Engineer: The target is the PetE protein from Bradyrhizobium: MKLSLFFLASATTLGLCCDPVSAKTVSISIMSGPFRFEPQSVDANPGDTITWTNTTNTQHTISPDQDGAFPEKDPIESKETYSITVPANVGPLPYHCNFHPMNATINVVKP

The starting nanobody, numbered sequentially rather than by an antibody scheme, is: EVQLVESGGGLVQAGGSLRLSCVASGININLRVMAWYRQPPGNERDWVATIKDDSTFYADSVKGRFTVSRDNAKNTLYLQMNSLEPEDTATYYCWDRDTDIWGQGTLVTVSS

This is the structural model for those sequences.
């Protein structure tokens, strides 16, 4: 007498392959000859750490173009380091030095 | 058009004093980030001092000798230079951060 044919086609849906984002440190140097942020443009994810090192022999600032976009460092002394946590909002975070004509950008991107 | 015009440079003996002026037009200097730079003969421009709001900042080589200030009524930035040394010999420039405009410079010569 006839077969019970239950084919459960389990479509194994390959789940969305998104690894959890691990926080990382992005390093930026303040360089001389000419005075600049190096790299001038960096990509970072929300929650990453940005660390600046002033490798020059003079003071600089790390100042967001829009007040309060991230905590300002005013001044960053010769050989000093400064770190921030990358904010949650995706988009560019342009910044500058108040003492020298230097500009740079942190591009906050989704992981 | 934004213009910055420096004046007050000249020849002065070591130990002497001099006051530089930077008259701005086309901008109101109130609450702006502005700076003095200097270019020694045969060298690059060096940062000297910055005024930001009510705060002032100085290069180590001039701390305690130089004072930056502004007179908003005259739209003028000042650099008071005391205890001048031959190493202070340079062309001094006024700079406005937001416009990235420089003045023409004023020459200071400090003789020993």

Analyst: All structures and all gains or losses in binding described here are computed predictions, with no measurement to confirm them.

Engineer: The first step is Thr50→Leu in the binder's CDR2. What happens?

Analyst: Predicted binding is much weaker. Thr50 rests against the target's Phe99, and with leucine there the nanobody has no reliable placement on the target. A more hydrophobic residue might seem a good match for an aromatic ring, but leucine is also longer, and there may be no room for it. The starting design remains the template.

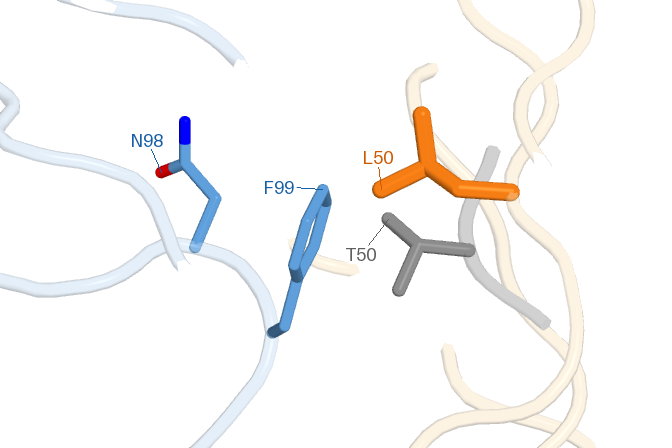
Thr50→Leu beside target Asn98 and Phe99, with the old side chain in gray, the new one in orange and target residues in blue. Here and below, any dashes link polar atoms that lie close in one sampled model; the text goes by what most predictions agree on, which may be fewer bonds.

Engineer: What about Thr50→Lys together with Arg97→Glu in CDR3?

Analyst: The pair is predicted to be strongly deleterious and is dropped. In the template, Thr50 meets target Phe99, while Arg97 lies against target His96 and Asn98 and hydrogen-bonds to them. The variant has no clear binding mode. Either a long, charged chain beside the ring or the charge reversal in CDR3 could be responsible.

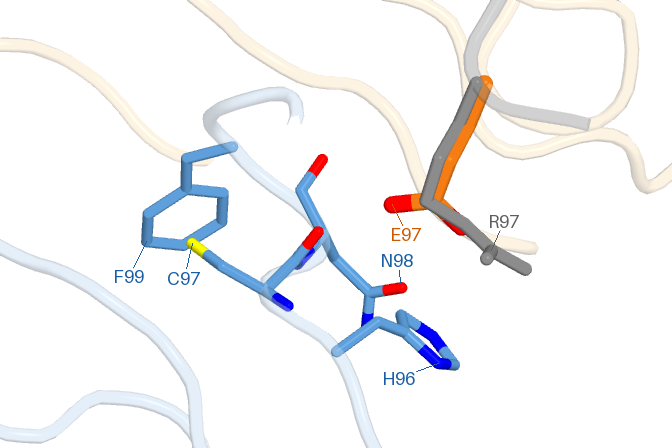
Arg97→Glu, overlaid on the earlier design's pose, with target His96, Cys97, Asn98 and Phe99.

Engineer: How does Phe57→Met in CDR2 fare?

Analyst: It is expected to hurt badly, so phenylalanine stays. The binder's ring sits against target Asp74 and Phe99, whereas methionine gives no convincing complex. Methionine is hydrophobic too, but it is flexible and lacks the flat face that probably suits Phe99.

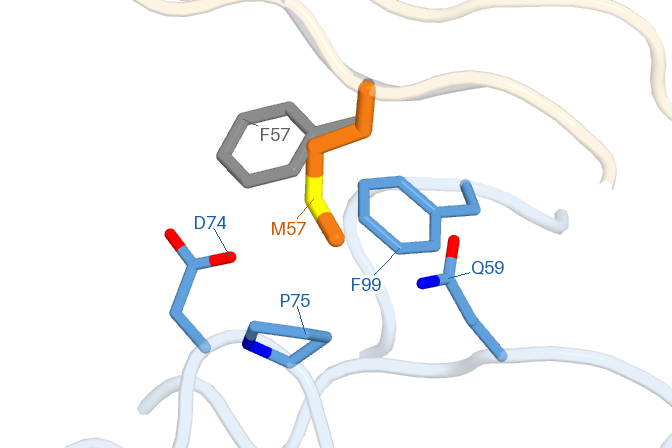
Phe57→Met, overlaid on the earlier design's pose, with target Gln59, Asp74, Pro75 and Phe99.

Engineer: And the neighboring substitution, Tyr58→Thr?

Analyst: This variant is expected to be a weaker binder and is not kept. Tyrosine and threonine both only graze target Gln59, so the contacts do not explain the loss.

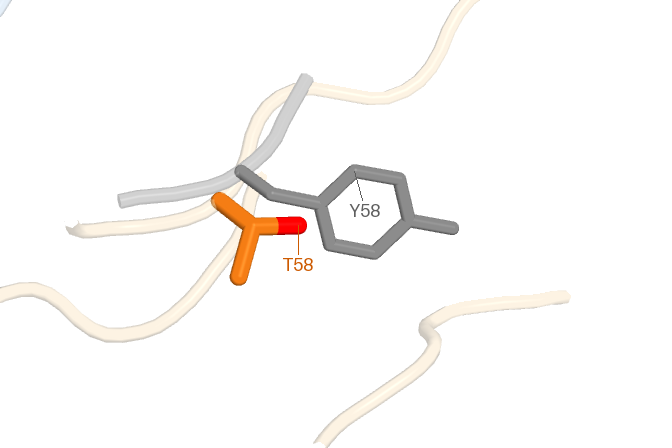
Tyr58→Thr in the binder, with no target residue close enough to be drawn.

Engineer: What does Arg97→Val do in the binder?

Analyst: It is predicted to destabilize the complex severely, and the template is unchanged. Arginine reaches target His96 and Asn98, offering both a long surface and hydrogen-bond donors. Valine is short and its side chain cannot hydrogen-bond, which may be why no dependable bound arrangement emerges.

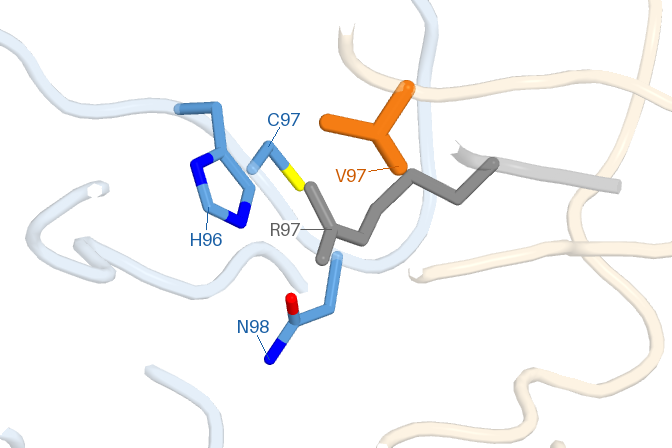
Arg97→Val with target His96, Cys97 and Asn98.

Engineer: In CDR1, what comes of Val33→Phe?

Analyst: Predicted binding is far weaker, so the substitution is discarded. The compact valine fits against target Asn98, but with phenylalanine the binder's position becomes uncertain. A large ring plausibly crowds this part of the target loop.

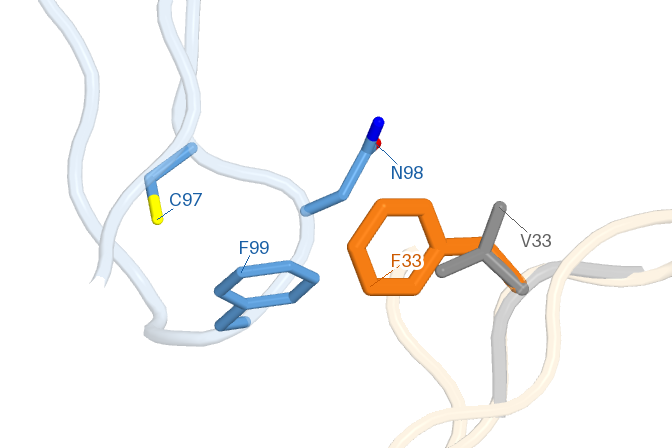
Val33→Phe, overlaid on the earlier design's pose, with target Cys97, Asn98 and Phe99.

Engineer: What about Ser55→Lys in CDR2?

Analyst: It is expected to help. Serine has no consistent contact with the target, while lysine forms a salt bridge with target Asp74. Its length and positive charge appear to bring an acidic partner within reach of a previously idle position. The Lys55 design becomes the template.

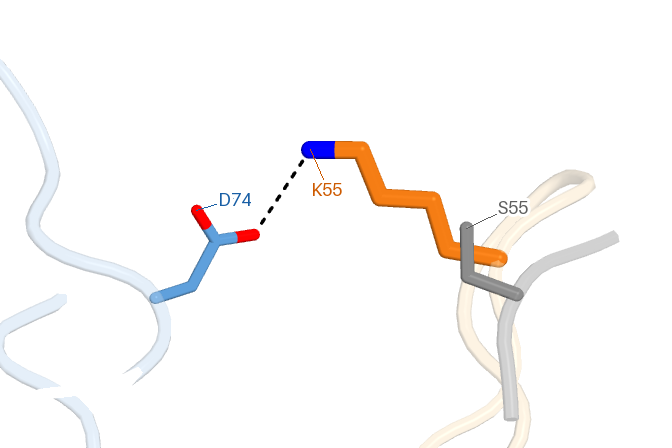
Ser55→Lys with target Asp74.

Engineer: The next step combines Tyr58→Phe in CDR2 with Asp100→Arg in CDR3. What is the result?

Analyst: The variant is expected to be a much weaker binder, and neither substitution is kept. In the template, Tyr58 only brushes target Gln59 and Asp100 only brushes target Pro101, yet the variant cannot be placed with confidence. Such light contacts explain little, and the lost hydroxyl cannot be separated from the bulky charge reversal.

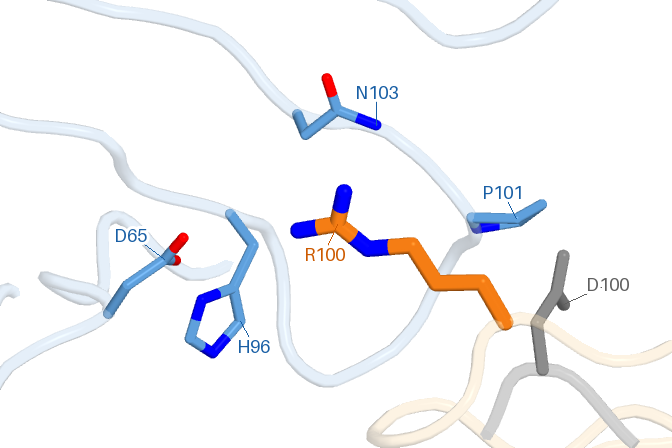
Asp100→Arg with target Asp65, His96, Pro101 and Asn103.

Engineer: And Arg97→Gly with Asp100→Asn, both in CDR3?

Analyst: Together they are predicted to be highly deleterious, so the template stands. Arg97 lies along target His96 and Asn98, and Asp100 skims target Pro101, but the variant has no settled pose. Losing the whole arginine side chain is the likelier cause, given the valine result, although this step does not isolate it.

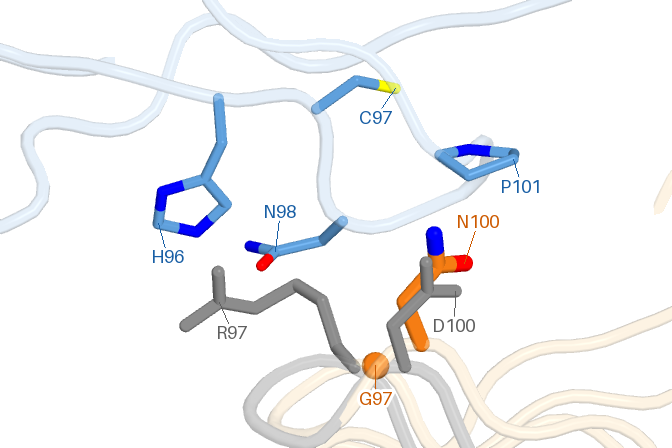
Arg97→Gly and Asp100→Asn with target His96, Cys97, Asn98 and Pro101.

Engineer: How does the binder respond to Thr50→Phe?

Analyst: Predicted binding is much weaker, and threonine is retained. Its contact with target Phe99 gives way to a complex with no trustworthy geometry. Aromatic rings can stack well if they have space, and this result, like that for leucine, suggests a tight site.

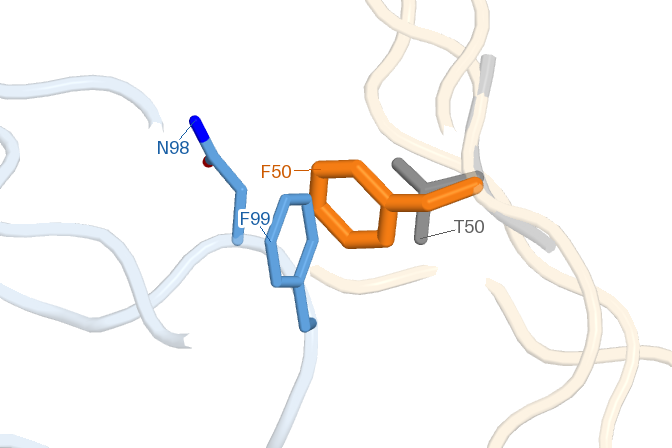
Thr50→Phe, overlaid on the earlier design's pose, with target Asn98 and Phe99.

Engineer: What does Val33→Thr do in CDR1?

Analyst: It is predicted to stabilize the complex. Threonine sits against target Asn98 just as valine does. It keeps nearly the same branched shape while exchanging a methyl for a hydroxyl, which may better suit the polar amide, though no new hydrogen bond is predicted at this position. Thr33 joins Lys55 in the template.

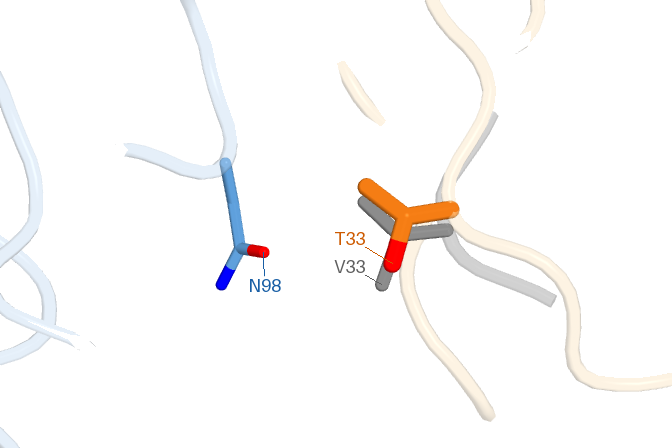
Val33→Thr with target Asn98.

Engineer: And Thr50→Asp on that template?

Analyst: It is expected to hurt greatly and is set aside. Threonine touches target Phe99, while aspartate leaves no credible docked structure. Aspartate is small, so bulk cannot be the whole story here. Burying a negative charge against a nonpolar ring is probably costly as well.

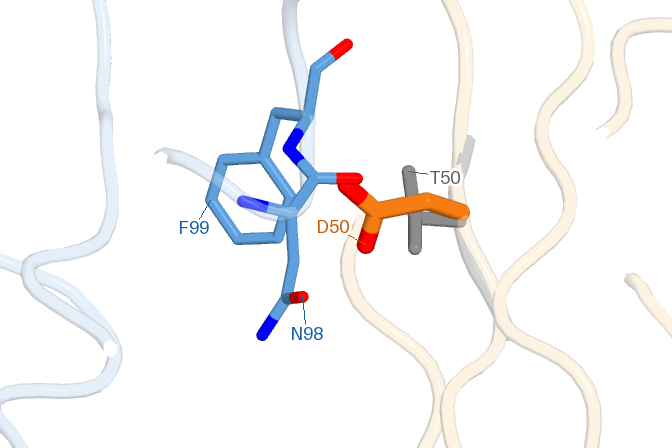
Thr50→Asp, overlaid on the earlier design's pose, with target Asn98 and Phe99.

Engineer: What happens with Thr33→Gln and Arg97→Leu in the binder?

Analyst: The combination is predicted to destabilize the complex greatly, so both are dropped. Thr33 contacts target Asn98. In this template, Arg97 rests on target His96 and Asn98 and hydrogen-bonds to Asn103 and the backbone of Cys97 and Met102. The variant has no well-defined binding mode. Leucine's side chain cannot make those bonds, and glutamine may be too long, but their shares of the loss are unknown.

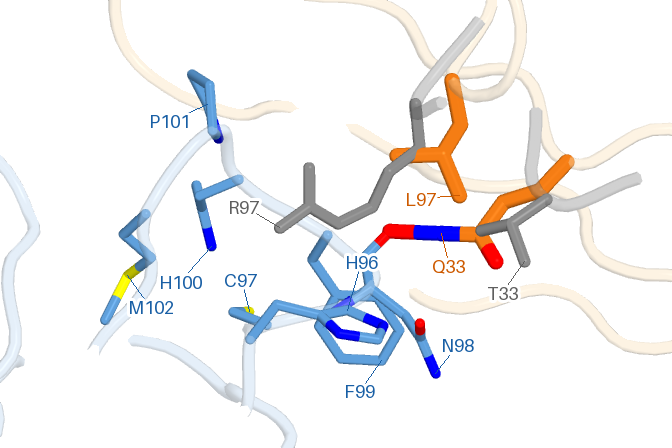
Thr33→Gln and Arg97→Leu with the target stretch from His96 to Met102.

Engineer: What about Phe57→Ile in CDR2?

Analyst: This is expected to be a far weaker binder, and Phe57 stays. With isoleucine replacing the ring that lies against target Asp74 and Phe99, the bound orientation is unresolved. Taken with methionine, this suggests that hydrophobicity alone is insufficient and the ring's shape matters.

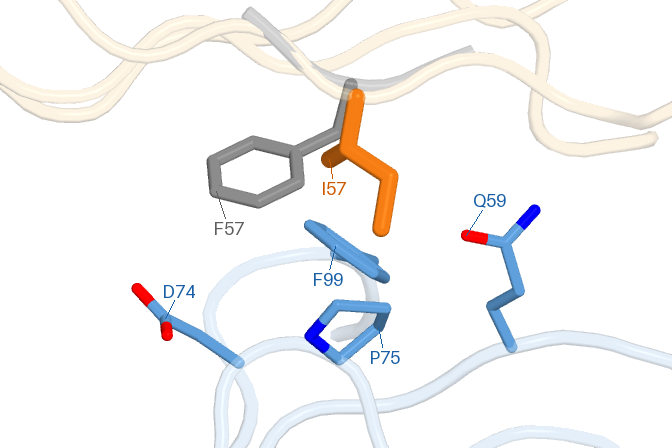
Phe57→Ile, overlaid on the earlier design's pose, with target Gln59, Asp74, Pro75 and Phe99.

Engineer: Suppose the binder takes Phe57→Gly along with Asp100→Asn?

Analyst: Predicted binding is again much weaker, leaving the template as it is. Glycine removes the side chain that meets target Asp74 and Phe99, while Asp100 has only a glancing contact with target Pro101 to lose. No reliable complex is predicted. The missing ring is the likelier cause, judging from the single substitutions at position 57.

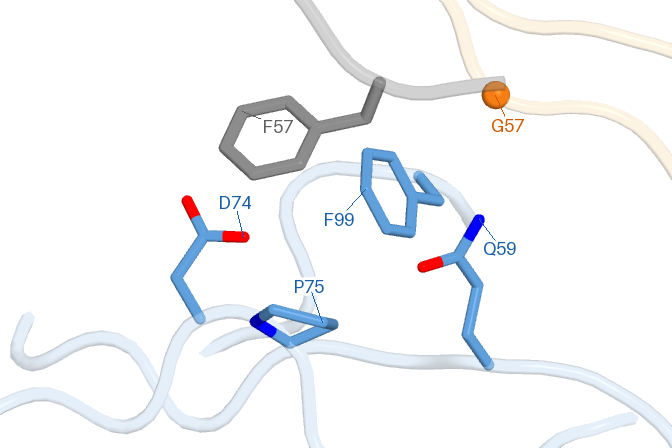
Phe57→Gly with target Gln59, Asp74, Pro75 and Phe99.

Engineer: How does Arg97→Lys in CDR3 turn out?

Analyst: It is predicted to be severely deleterious, so arginine remains. Lysine preserves the positive charge but yields no convincing pose. Arginine's flat guanidinium group can donate hydrogen bonds in several directions, which probably lets it link target Cys97, Met102 and Asn103 while lying against His96 and Asn98. Lysine's amine is unlikely to reproduce that geometry.

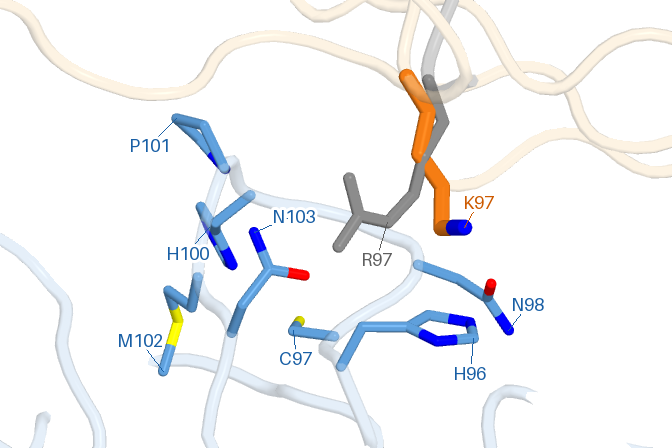
Arg97→Lys with target residues including His96, Cys97, Asn98, Met102 and Asn103.

Engineer: And Lys52→Arg in CDR2?

Analyst: That is expected to hurt a great deal and is not carried forward. Lys52 forms a salt bridge with target Glu72 in the template, and the arginine variant has no assured placement. Arginine could in principle pair with the same acid, so the contacts leave this unexplained, though its broader tip may fit poorly.

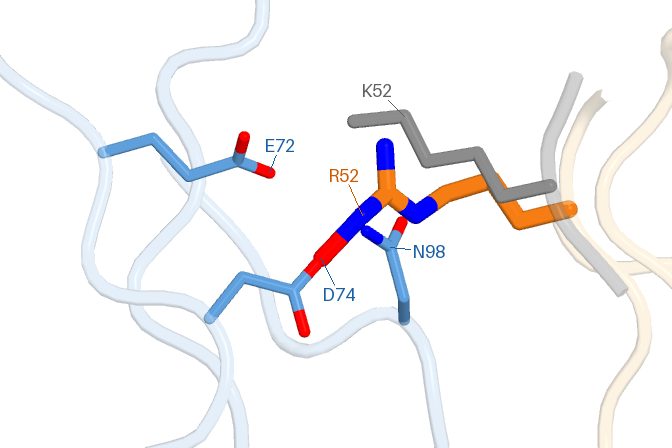
Lys52→Arg with target Glu72, Asp74 and Asn98.

Engineer: What comes of Ile29→Val in CDR1 with Asp100→Asn in CDR3?

Analyst: The pair is predicted to be beneficial, and both enter the template. Binder position 29 has no lasting target contact with either residue, and position 100 grazes target Pro101 before and after. The contacts do not account for the gain, and neither substitution can be credited alone. Asn100 is at least tolerated here, which supports blaming the glycines in its earlier pairings.

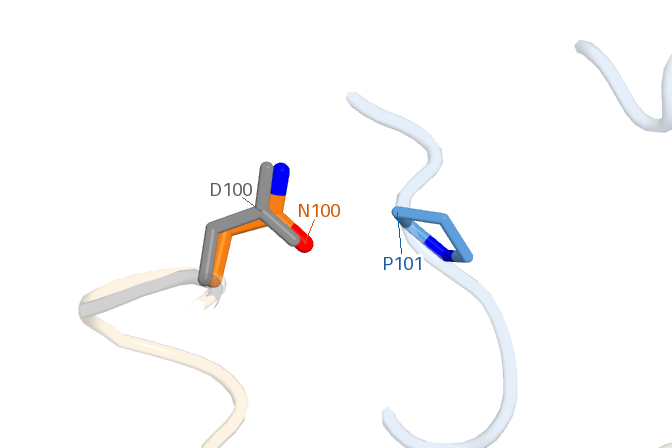
Asp100→Asn with target Pro101.

Engineer: Which design is best overall?

Analyst: The one carrying Ile29→Val, Val33→Thr, Ser55→Lys and Asp100→Asn. It is expected to be a much stronger binder than the starting nanobody, and its interface is predicted with confidence. Its sequence is: EVQLVESGGGLVQAGGSLRLSCVASGINVNLRTMAWYRQPPGNERDWVATIKDDKTFYADSVKGRFTVSRDNAKNTLYLQMNSLEPEDTATYYCWDRDTNIWGQGTLVTVSS

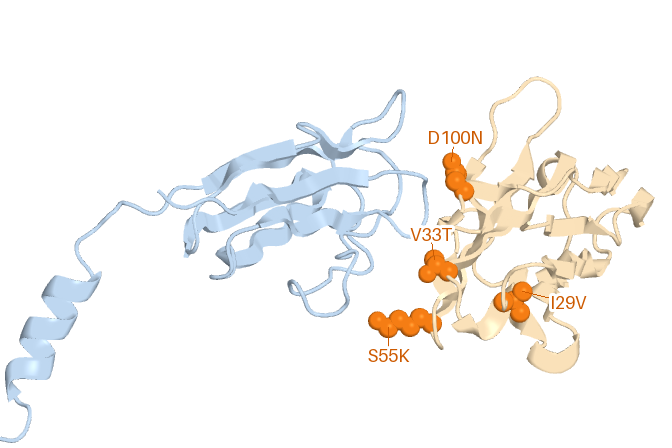
The whole final complex, with the target in pale blue, the binder in pale orange and the side chains that differ from the start as orange spheres.

Engineer: So what does this target want from a binder?

Analyst: The predictions favor a largely aromatic surface around target Phe99. The binder's Trp47, Phe57 and Trp95 all lie against it, and Tyr37 hydrogen-bonds to its backbone. Of these, only Phe57 is varied, and it appears to need its ring. Binder Thr50 also meets Phe99, and its small, uncharged side chain is preferred to leucine, phenylalanine or aspartate.

Around that core, they favor arginine at binder position 97, where it reaches from target His96 to Asn103, a compact polar threonine at 33 against target Asn98, and lysine at 55 to pair with target Asp74. They also favor keeping Tyr58, whose backbone hydrogen-bonds to target Gln59 in the final model, and Lys52, although its salt bridge is not among the final contacts. Val29 and Asn100 are supported only as a pair.

The predictions argue against bulk at binder positions 33 and 50, charge at 50, a nonaromatic residue at 57 and replacement of Arg97. Even exchanges between lysine and arginine are disfavored at 52 and 97, suggesting that this site selects for side-chain shape as well as charge.